The target was the BMFP domain-containing protein YqiC from Breznakia.

Target sequence: MIVKKKMQITPEAYFEFIMEHLLAELPKSMQKKITKKDIKKGLKYRQTYKLAKGDFVSKKEIVEFEYGVVYKLQMDIPDGYQYIEHRVKKLSDNEIEVSYEESLDSSKASTSLFHKMKARSNKKQMLQRLAAIEEYIIGKKEEAE

Starting minibinder sequence: LKLKFNIESDDPAELILAAFALKHGDLPEERRERIRARIAEVYAGMSRSERGMFNYRAGVEFRPLELLAAAE

Modelled complex:
Amino acid sequence: MIVKKKMQITPEAYFEFIMEHLLAELPKSMQKKITKKDIKKGLKYRQTYKLAKGDFVSKKEIVEFEYGVVYKLQMDIPDGYQYIEHRVKKLSDNEIEVSYEESLDSSKASTSLFHKMKARSNKKQMLQRLAAIEEYIIGKKEEAE
Amino acid sequence: LKLKFNIESDDPAELILAAFALKHGDLPEERRERIRARIAEVYAGMSRSERGMFNYRAGVEFRPLELLAAAE
């Protein structure tokens, strides 16, 4: 599923958000070692979530990265991968169009779990996530002034 | 889905996980009210950019966990 939104910002401002989010998402041990220069295609990391039934580990990999253009994240699931993609098209000096895509690639595409995941994706929530990014970027500009 | 987190922690990741648990988790209503109150308190002190990052992370960071919630 894909949504698009125009924003009155630059590609660089959008990708500074991407970089800040990625640095915040890394495990603390990696945060001490990794800088913005290390964020590129092939970067792998894990997040561990503590559940009542034990730990859940989410394995993540950056599979596409071009600063100011594209960022795609692969997240492991039991029978395949989830993907989040941010793609930026420059429209003018201070205007971009963002394409935000969520997708699922499962070797068991006919399973009820695969269909439940597709049914839970909705454009309203995806547009709310783009609105949150825009709020971050506008807020950073205001706070720097 | 029963998650473990501490809303009194100084680690913002704990509050982001708590926000996810309000949306997708199995929580008694009394605990939900305490979590909402704590998030509202911290969120009110956030800058505009901090609120944007918090809202984005709460919506996206845990997409793999949404798969587990859907299986239940």
């Amino acid at each position: 599923m894909i949504v698009k939104k125009k924003m009155q910002i630059t590609p660089e401002a959008y990708f500074e958000f991407i970089m800040e989010h990625l640095l915040a998402e890394l495990p603390k041990s990696m945060q001490k070692k990794i800088t913005k220069k290390d964020i590129k295609k092939g970067l792998k990391y894990r997040q561990t979530y503590k559940l009542a039934k034990g730990d859940f580990v989410s394995k993540k990999e950056i599979v596409e990265f071009e600063y100011g253009v594209v960022y795609k994240l692969q997240m492991d699931i039991p029978d395949g991968y989830q993907y989040i993609e941010h793609r930026v098209k420059k429209l003018s000096d201070n205007e971009i169009e963002v394409s935000y895509e969520e997708s699922l690639d499962s070797s068991k595409a006919s399973t009820s779990l695969f269909h439940k995941m597709k049914a839970r994706s909705n454009k309203k929530q995806m547009l709310q996530r783009l609105a949150a990014i825009e709020e971050y970027i506008i807020g950073k500009k205001e706070e720097a002034e | 889905l029963k998650l473990k987190f501490n809303i009194e922690s100084d680690d913002p990741a704990e509050l982001i996980l708590a926000a996810f648990a309000l949306k997708h988790g199995d929580l008694p209503e009394e605990r939900r009210e305490r979590i909402r109150a704590r998030i509202a308190e911290v969120y009110a002190g956030m800058s505009r950019s901090e609120r944007g990052m918090f809202n984005y992370r709460a919506g996206v960071e845990f997409r793999p966990l949404e798969l587990l919630a859907a299986a239940e």

All structures and effects on binding described here came from computation rather than measurement.

Following p.Tyr56Lys, predicted affinity decreased sharply relative to the starting design, which served as the baseline. Tyr56, in the binder's third helix, had lain against target Phe17, His21, Arg129 and Ile133 and hydrogen-bonded to His86. The variant could not be placed reliably on the target. Lysine probably filled this partly aromatic site poorly and brought a positive charge near target Arg129.

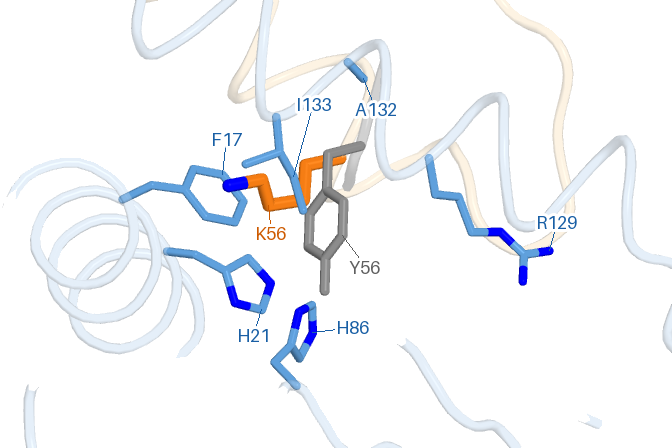
The p.Tyr56Lys replacement on the baseline pose, with the old side chain gray, the new one orange, and target residues including Phe17, His21, His86 and Arg129 blue. Only one of the repeated predictions is pictured each time, with dashes for its possible hydrogen bonds; the text goes by what most predictions agree on, which may be fewer bonds.

Modeling suggested that, upon p.Ala71Tyr, the binder retained about the same affinity. At the end of the third helix, alanine had only grazed target Leu113, whereas tyrosine rested against Pro78, Leu113 and Met117. The added contact brought no evident benefit, and the replacement was not kept.

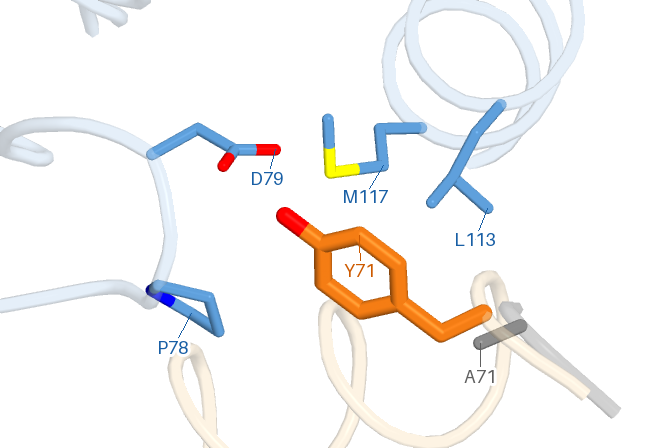
The p.Ala71Tyr replacement with target Pro78, Asp79, Leu113 and Met117.

Against the baseline, p.Arg48Glu, p.Arg57Phe and p.Glu66Asn together were predicted to make a much poorer binder. Along the third helix, Arg48 had formed salt bridges with target Glu135 and Glu142, Arg57 had met target His21 and Ala24, and Glu66 had made only marginal contact. No dependable complex emerged. Charge reversal beside the target glutamates was a plausible cause, although it was not tested alone.

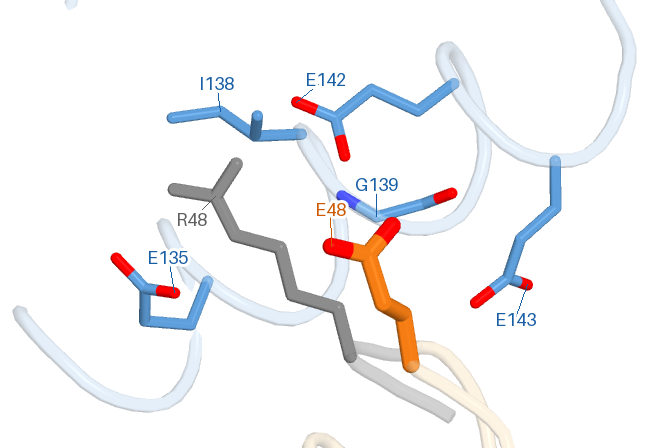
The p.Arg48Glu replacement on the baseline pose, with target Glu135, Glu142 and Glu143.

When p.Gly52Tyr and p.Tyr56Asp were applied, binding was expected to weaken greatly. Binder Gly52 had sat close to Ala132, Glu135 and Tyr136 on a target helix, where a large ring may not have fitted. Aspartate, like lysine before it, removed the aromatic surface at binder position 56. The variant's placement was uncertain, and either replacement could have been responsible.

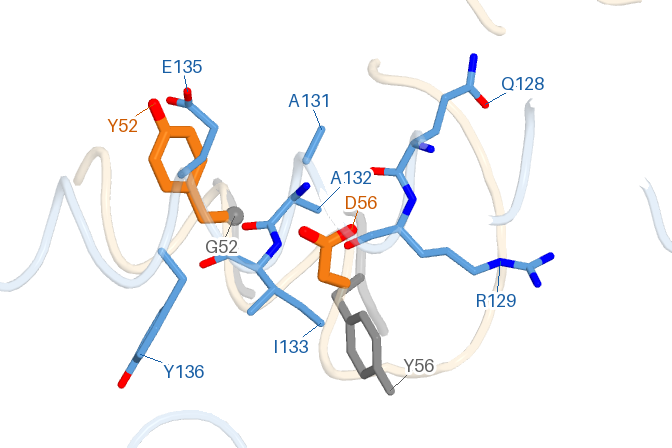
The p.Tyr56Asp and p.Gly52Tyr replacements on the baseline pose, with target Arg129, Ala132, Ile133 and Tyr136.

For p.Arg48Glu with p.Glu61Phe, the prediction was much worse binding. An acid again replaced the arginine facing target Glu135 and Glu142. Phenylalanine removed a charge close to target Glu25, but could not reproduce the hydrogen bond from binder Glu61 to target Gln47. With no credible bound structure, the shared charge reversal remained a suspect only.

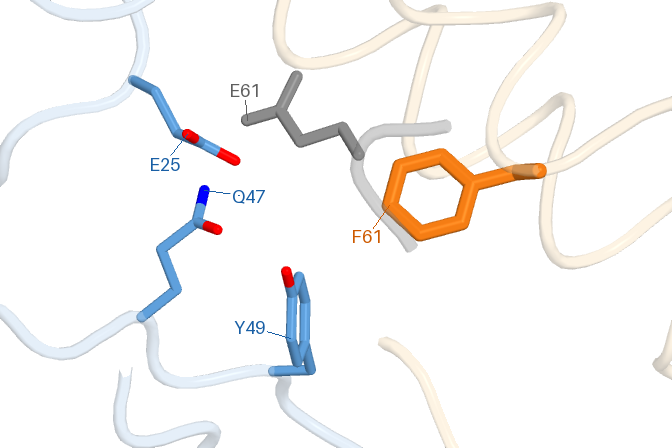
The p.Glu61Phe replacement on the baseline pose, with target Glu25, Gln47 and Tyr49.

Following p.Arg63Ser and p.Leu67Phe, computed affinity increased, and this variant became the baseline. Phenylalanine kept leucine's contacts with target Ile77, Leu113 and Met117 and added Pro78, plausibly covering this hydrophobic patch more fully. Serine gave up arginine's salt bridge to target Glu102, but escaped the like charge of Arg129 and formed a backbone hydrogen bond with Gln82. Binder Glu61 also moved from target Glu25 to Gln125. Neither replacement could be credited separately.

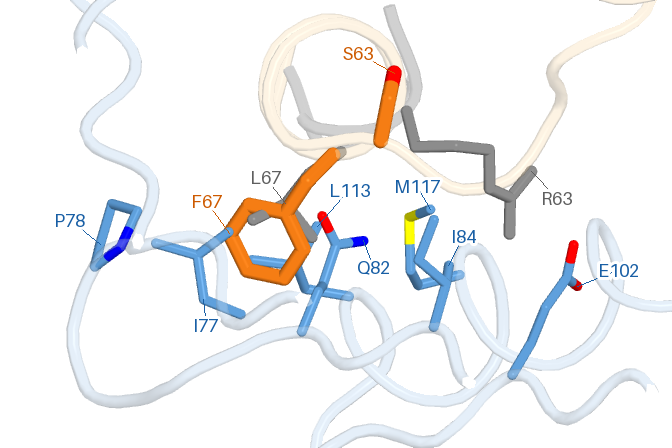
The p.Leu67Phe and p.Arg63Ser replacements with target Ile77, Pro78, Gln82, Glu102 and Met117.

Modeling suggested that, upon p.Glu61His, p.Phe62Tyr and p.Glu66Tyr, the binder lost much of its affinity. His61 found no stable partner, and Tyr62 merely brushed target Ser121, where phenylalanine had covered a patch including Gln82, Leu104 and Met117. Binder position 66 exchanged a salt bridge with target Arg120 for contact with Tyr49. This stretch of the third helix appeared to sit less snugly.

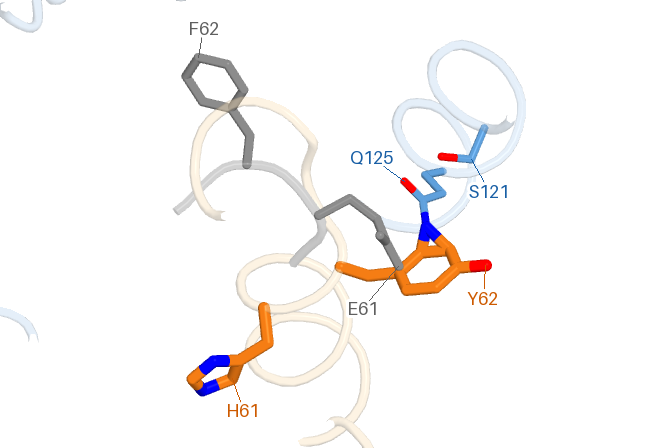
The p.Phe62Tyr and p.Glu61His replacements with target Ser121 and Gln125, the baseline binder overlaid on the new pose.

Against the baseline, p.Gly52Asn with p.Ala70Ser was predicted to yield a far poorer binder. Both original residues had made only glancing contact, Gly52 near target Ala132 and Ala70 near target Leu113, Lys116 and Arg120. The variant had no reliable bound arrangement. Crowding at binder position 52 was possible, but the contacts did not establish it.

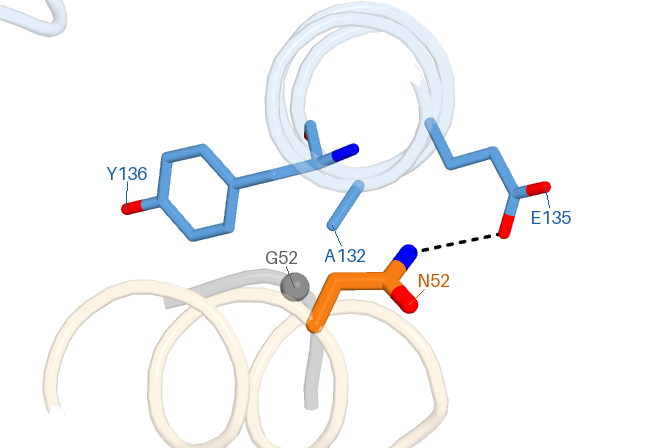
The p.Gly52Asn replacement with target Ala132, Glu135 and Tyr136.

When p.Arg48Pro, p.Met53Phe and p.Glu61His were applied, the interaction was expected to weaken markedly. Proline could not supply the salt bridges of binder Arg48, and a rigid ring may have fitted less well than flexible Met53 among target Phe17, Glu20, His21 and Tyr136. Binder Glu61 had rested on target Gln125. The new complex was too uncertain to show what became of these contacts.

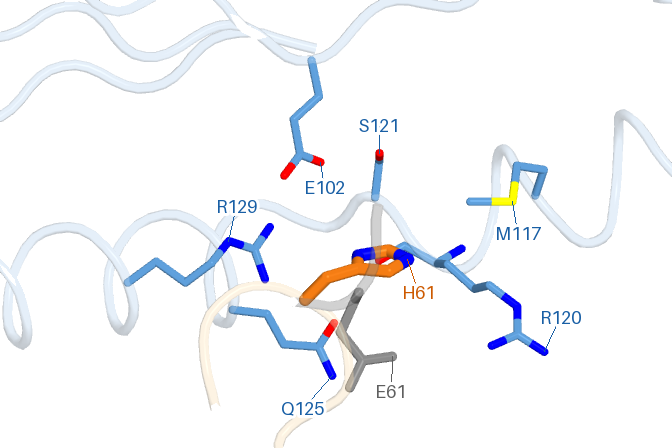
The p.Glu61His replacement on the baseline pose, with target Ser121, Gln125 and Arg129.

For p.Pro64Val, the prediction was better binding, and the replacement entered the baseline. Proline had contacted target Phe56, Ser58, Met75 and Ile77, whereas valine lay against Tyr49. Binder Val60 gained contact with target Ile84, and binder Glu61 returned to target Gln47 and Glu25, while some other contacts lapsed. Removing a proline, which cannot donate a backbone hydrogen bond, may have let the third helix settle better against the target's strands.

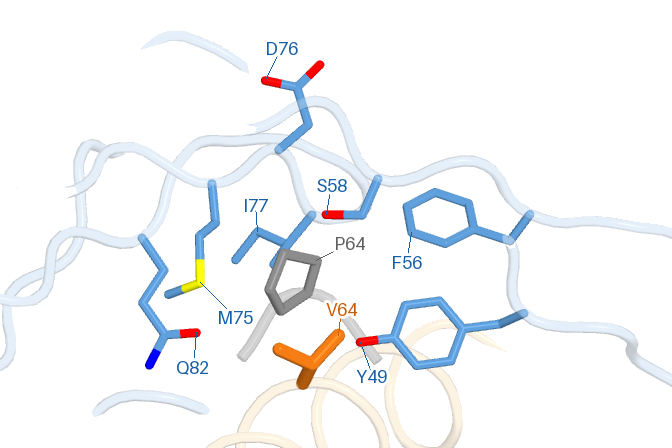
The p.Pro64Val replacement with target Tyr49, Phe56, Ser58, Met75 and Ile77.

Following p.Met53Ser, p.Gly59Tyr and p.Glu61Trp, predicted affinity fell far below the baseline. Serine hydrogen-bonded to target His21 and still met Tyr136, but lacked methionine's reach to Phe17 and Glu20. Binder Tyr59 gained contact with target Gln128, Arg129 and Ala132, while Trp61 stayed against target Tyr49 without glutamate's polar bonds. Hydrogen bonds from binder Lys4 and Tyr56 also disappeared. The added aromatic surface apparently did not offset these losses.

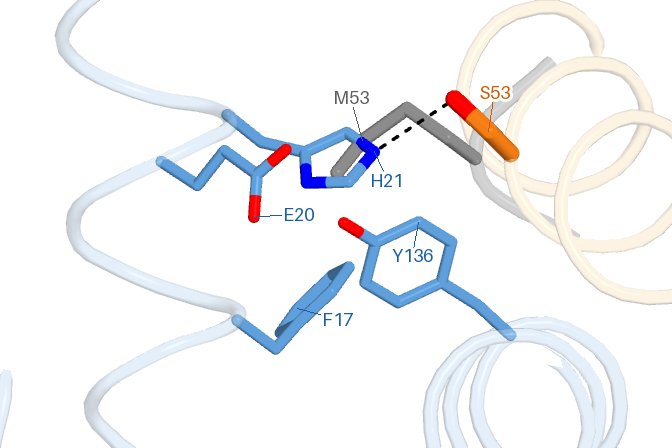
The p.Met53Ser replacement with target Phe17, Glu20, His21 and Tyr136.

Modeling suggested that, upon p.Glu66Asp, the binder roughly retained its affinity. Both acids only skimmed target Met117 and Arg120, so shortening the side chain probably had little to disturb. The baseline kept glutamate.

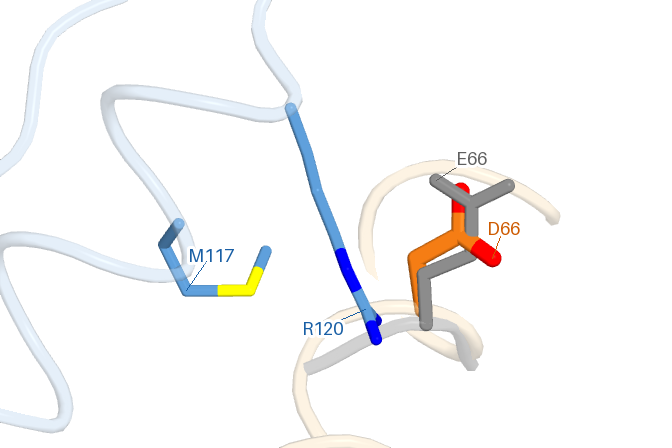
The p.Glu66Asp replacement with target Met117 and Arg120.

Against the baseline, p.Gly52Pro was predicted to leave a much poorer binder. Proline pressed against target Ala132, Glu135 and Tyr136, which glycine had scarcely reached. However, binder Arg48 lost its salt bridge to target Glu135, and binder Met53 lost contact with target Glu20. Proline may have distorted the helix, and added bulk may have displaced its neighbours, an inference consistent with the tyrosine and asparagine variants.

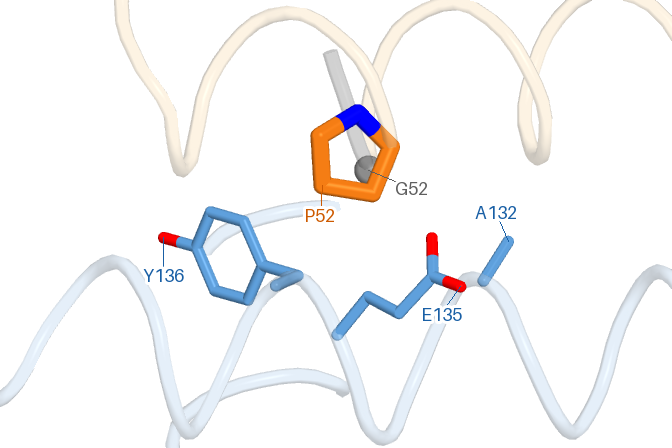
The p.Gly52Pro replacement with target Ala132, Glu135 and Tyr136.

When p.Phe20Tyr, p.Glu61Met and p.Ser63Arg were applied, binding was expected to strengthen, and all three were carried forward. Methionine kept contact with target Tyr49 and removed the like charge near Glu25, at the cost of glutamate's hydrogen bonds and its salt bridge to Lys60. The restored Arg63 paired with target Glu102 and hydrogen-bonded to Ser121 and the Met117 backbone. Position 20, in the binder's first helix, had no persistent target contact before or after. Because arginine had also been removed in a favourable variant, its own contribution remained unresolved.

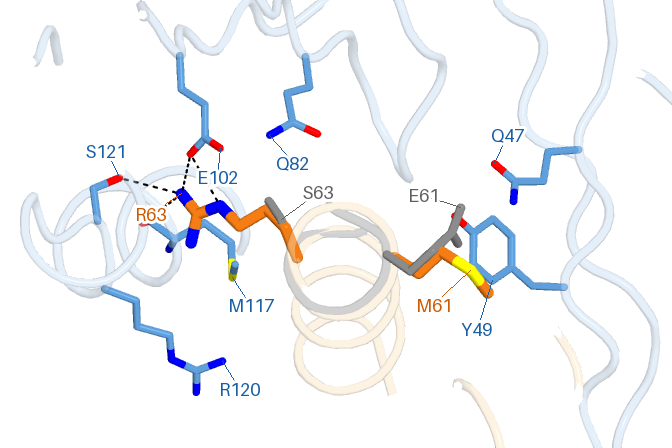
The p.Ser63Arg and p.Glu61Met replacements with target Tyr49, Glu102, Met117 and Ser121.

For p.Leu65Glu, p.Phe67Trp and p.Glu72Ala, the prediction was far worse binding. Glu65 lost leucine's contact with target Tyr49, Trp67 left target Ile77 and Met117 for Gln82 and Glu102, and the terminal Ala72 lacked the salt bridge to target Lys53. The binder shifted, breaking backbone hydrogen bonds from its Lys2 and Lys4 to target Ala52 and Lys50. Any of the replacements might have driven this movement.

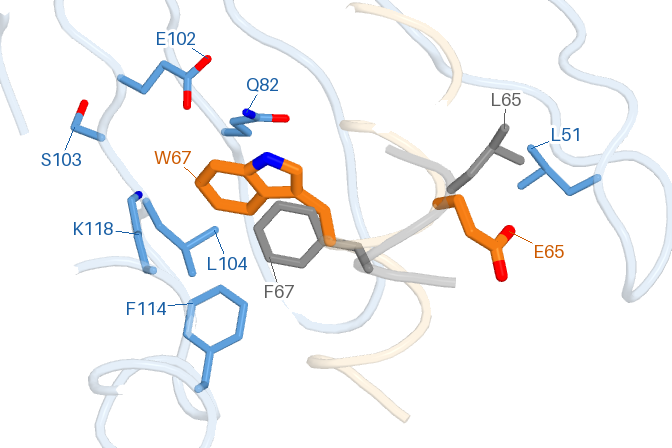
The p.Phe67Trp and p.Leu65Glu replacements with target Leu51, Gln82, Glu102 and Leu104.

Following p.Phe67Glu and p.Leu68Val, computed affinity was approximately maintained, and the baseline stood. Glu67 still met target Ile77 and Leu104 but not Met117, and Val68 kept target Phe56 and Pro78 but not Tyr49 or Leu51. Binder Arg63 also lost hydrogen bonds. The contacts did not explain this tolerance, which suggested that a ring at position 67 was dispensable.

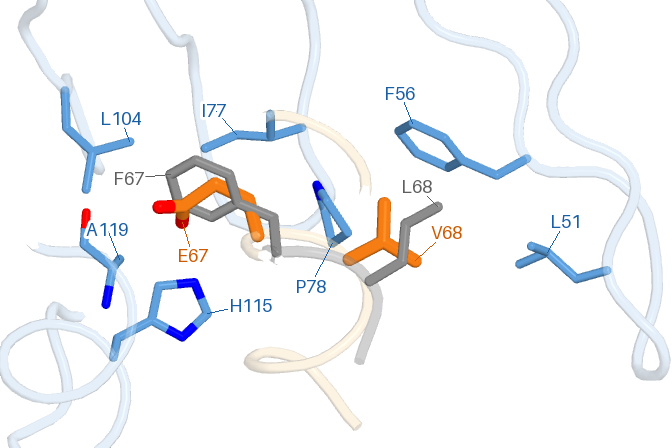
The p.Phe67Glu and p.Leu68Val replacements with target Phe56, Ile77, Pro78 and Leu104.

The best design overall carried p.Phe20Tyr, p.Glu61Met, p.Pro64Val and p.Leu67Phe, with Arg63 restored. It was predicted to bind far better than the starting design, and its interface was modelled with confidence.

Final sequence: LKLKFNIESDDPAELILAAYALKHGDLPEERRERIRARIAEVYAGMSRSERGMFNYRAGVMFRVLEFLAAAE

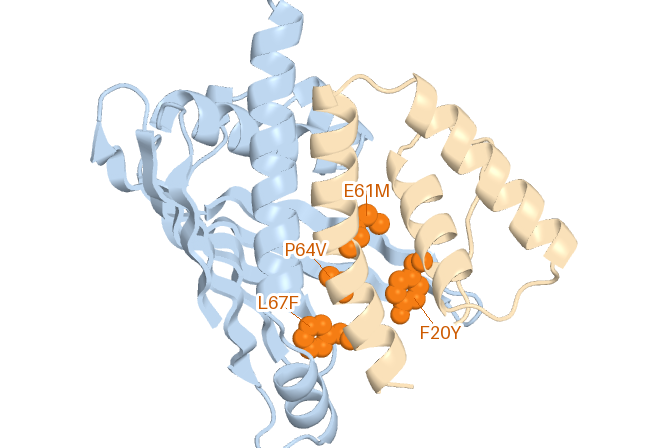
The final complex, with the target pale blue, the binder pale orange, and side chains differing from the start as orange spheres.

Taken together, the predictions favoured an interface carried by the binder's third helix, with its Lys2 and Lys4 backbone paired to target Ala52 and Lys50. The clearest preferences, each tested alone, were for aromatic Tyr56 over lysine beside target Phe17 and His86, for glycine over proline at position 52, and for valine over proline at position 64. Less directly, the predictions favoured a positive Arg48 facing target Glu135 and Glu142, a flexible hydrophobic Met53, and nonpolar residues at binder positions 61 and 65 against target Tyr49, with Arg63 available to pair with target Glu102. Binder positions 66, 67, 68 and 71 tolerated some variation. The models disfavoured a charge at binder position 56, every larger residue tried at 52, and combinations that removed Arg48 or placed an aromatic ring at 61 or tryptophan at 67.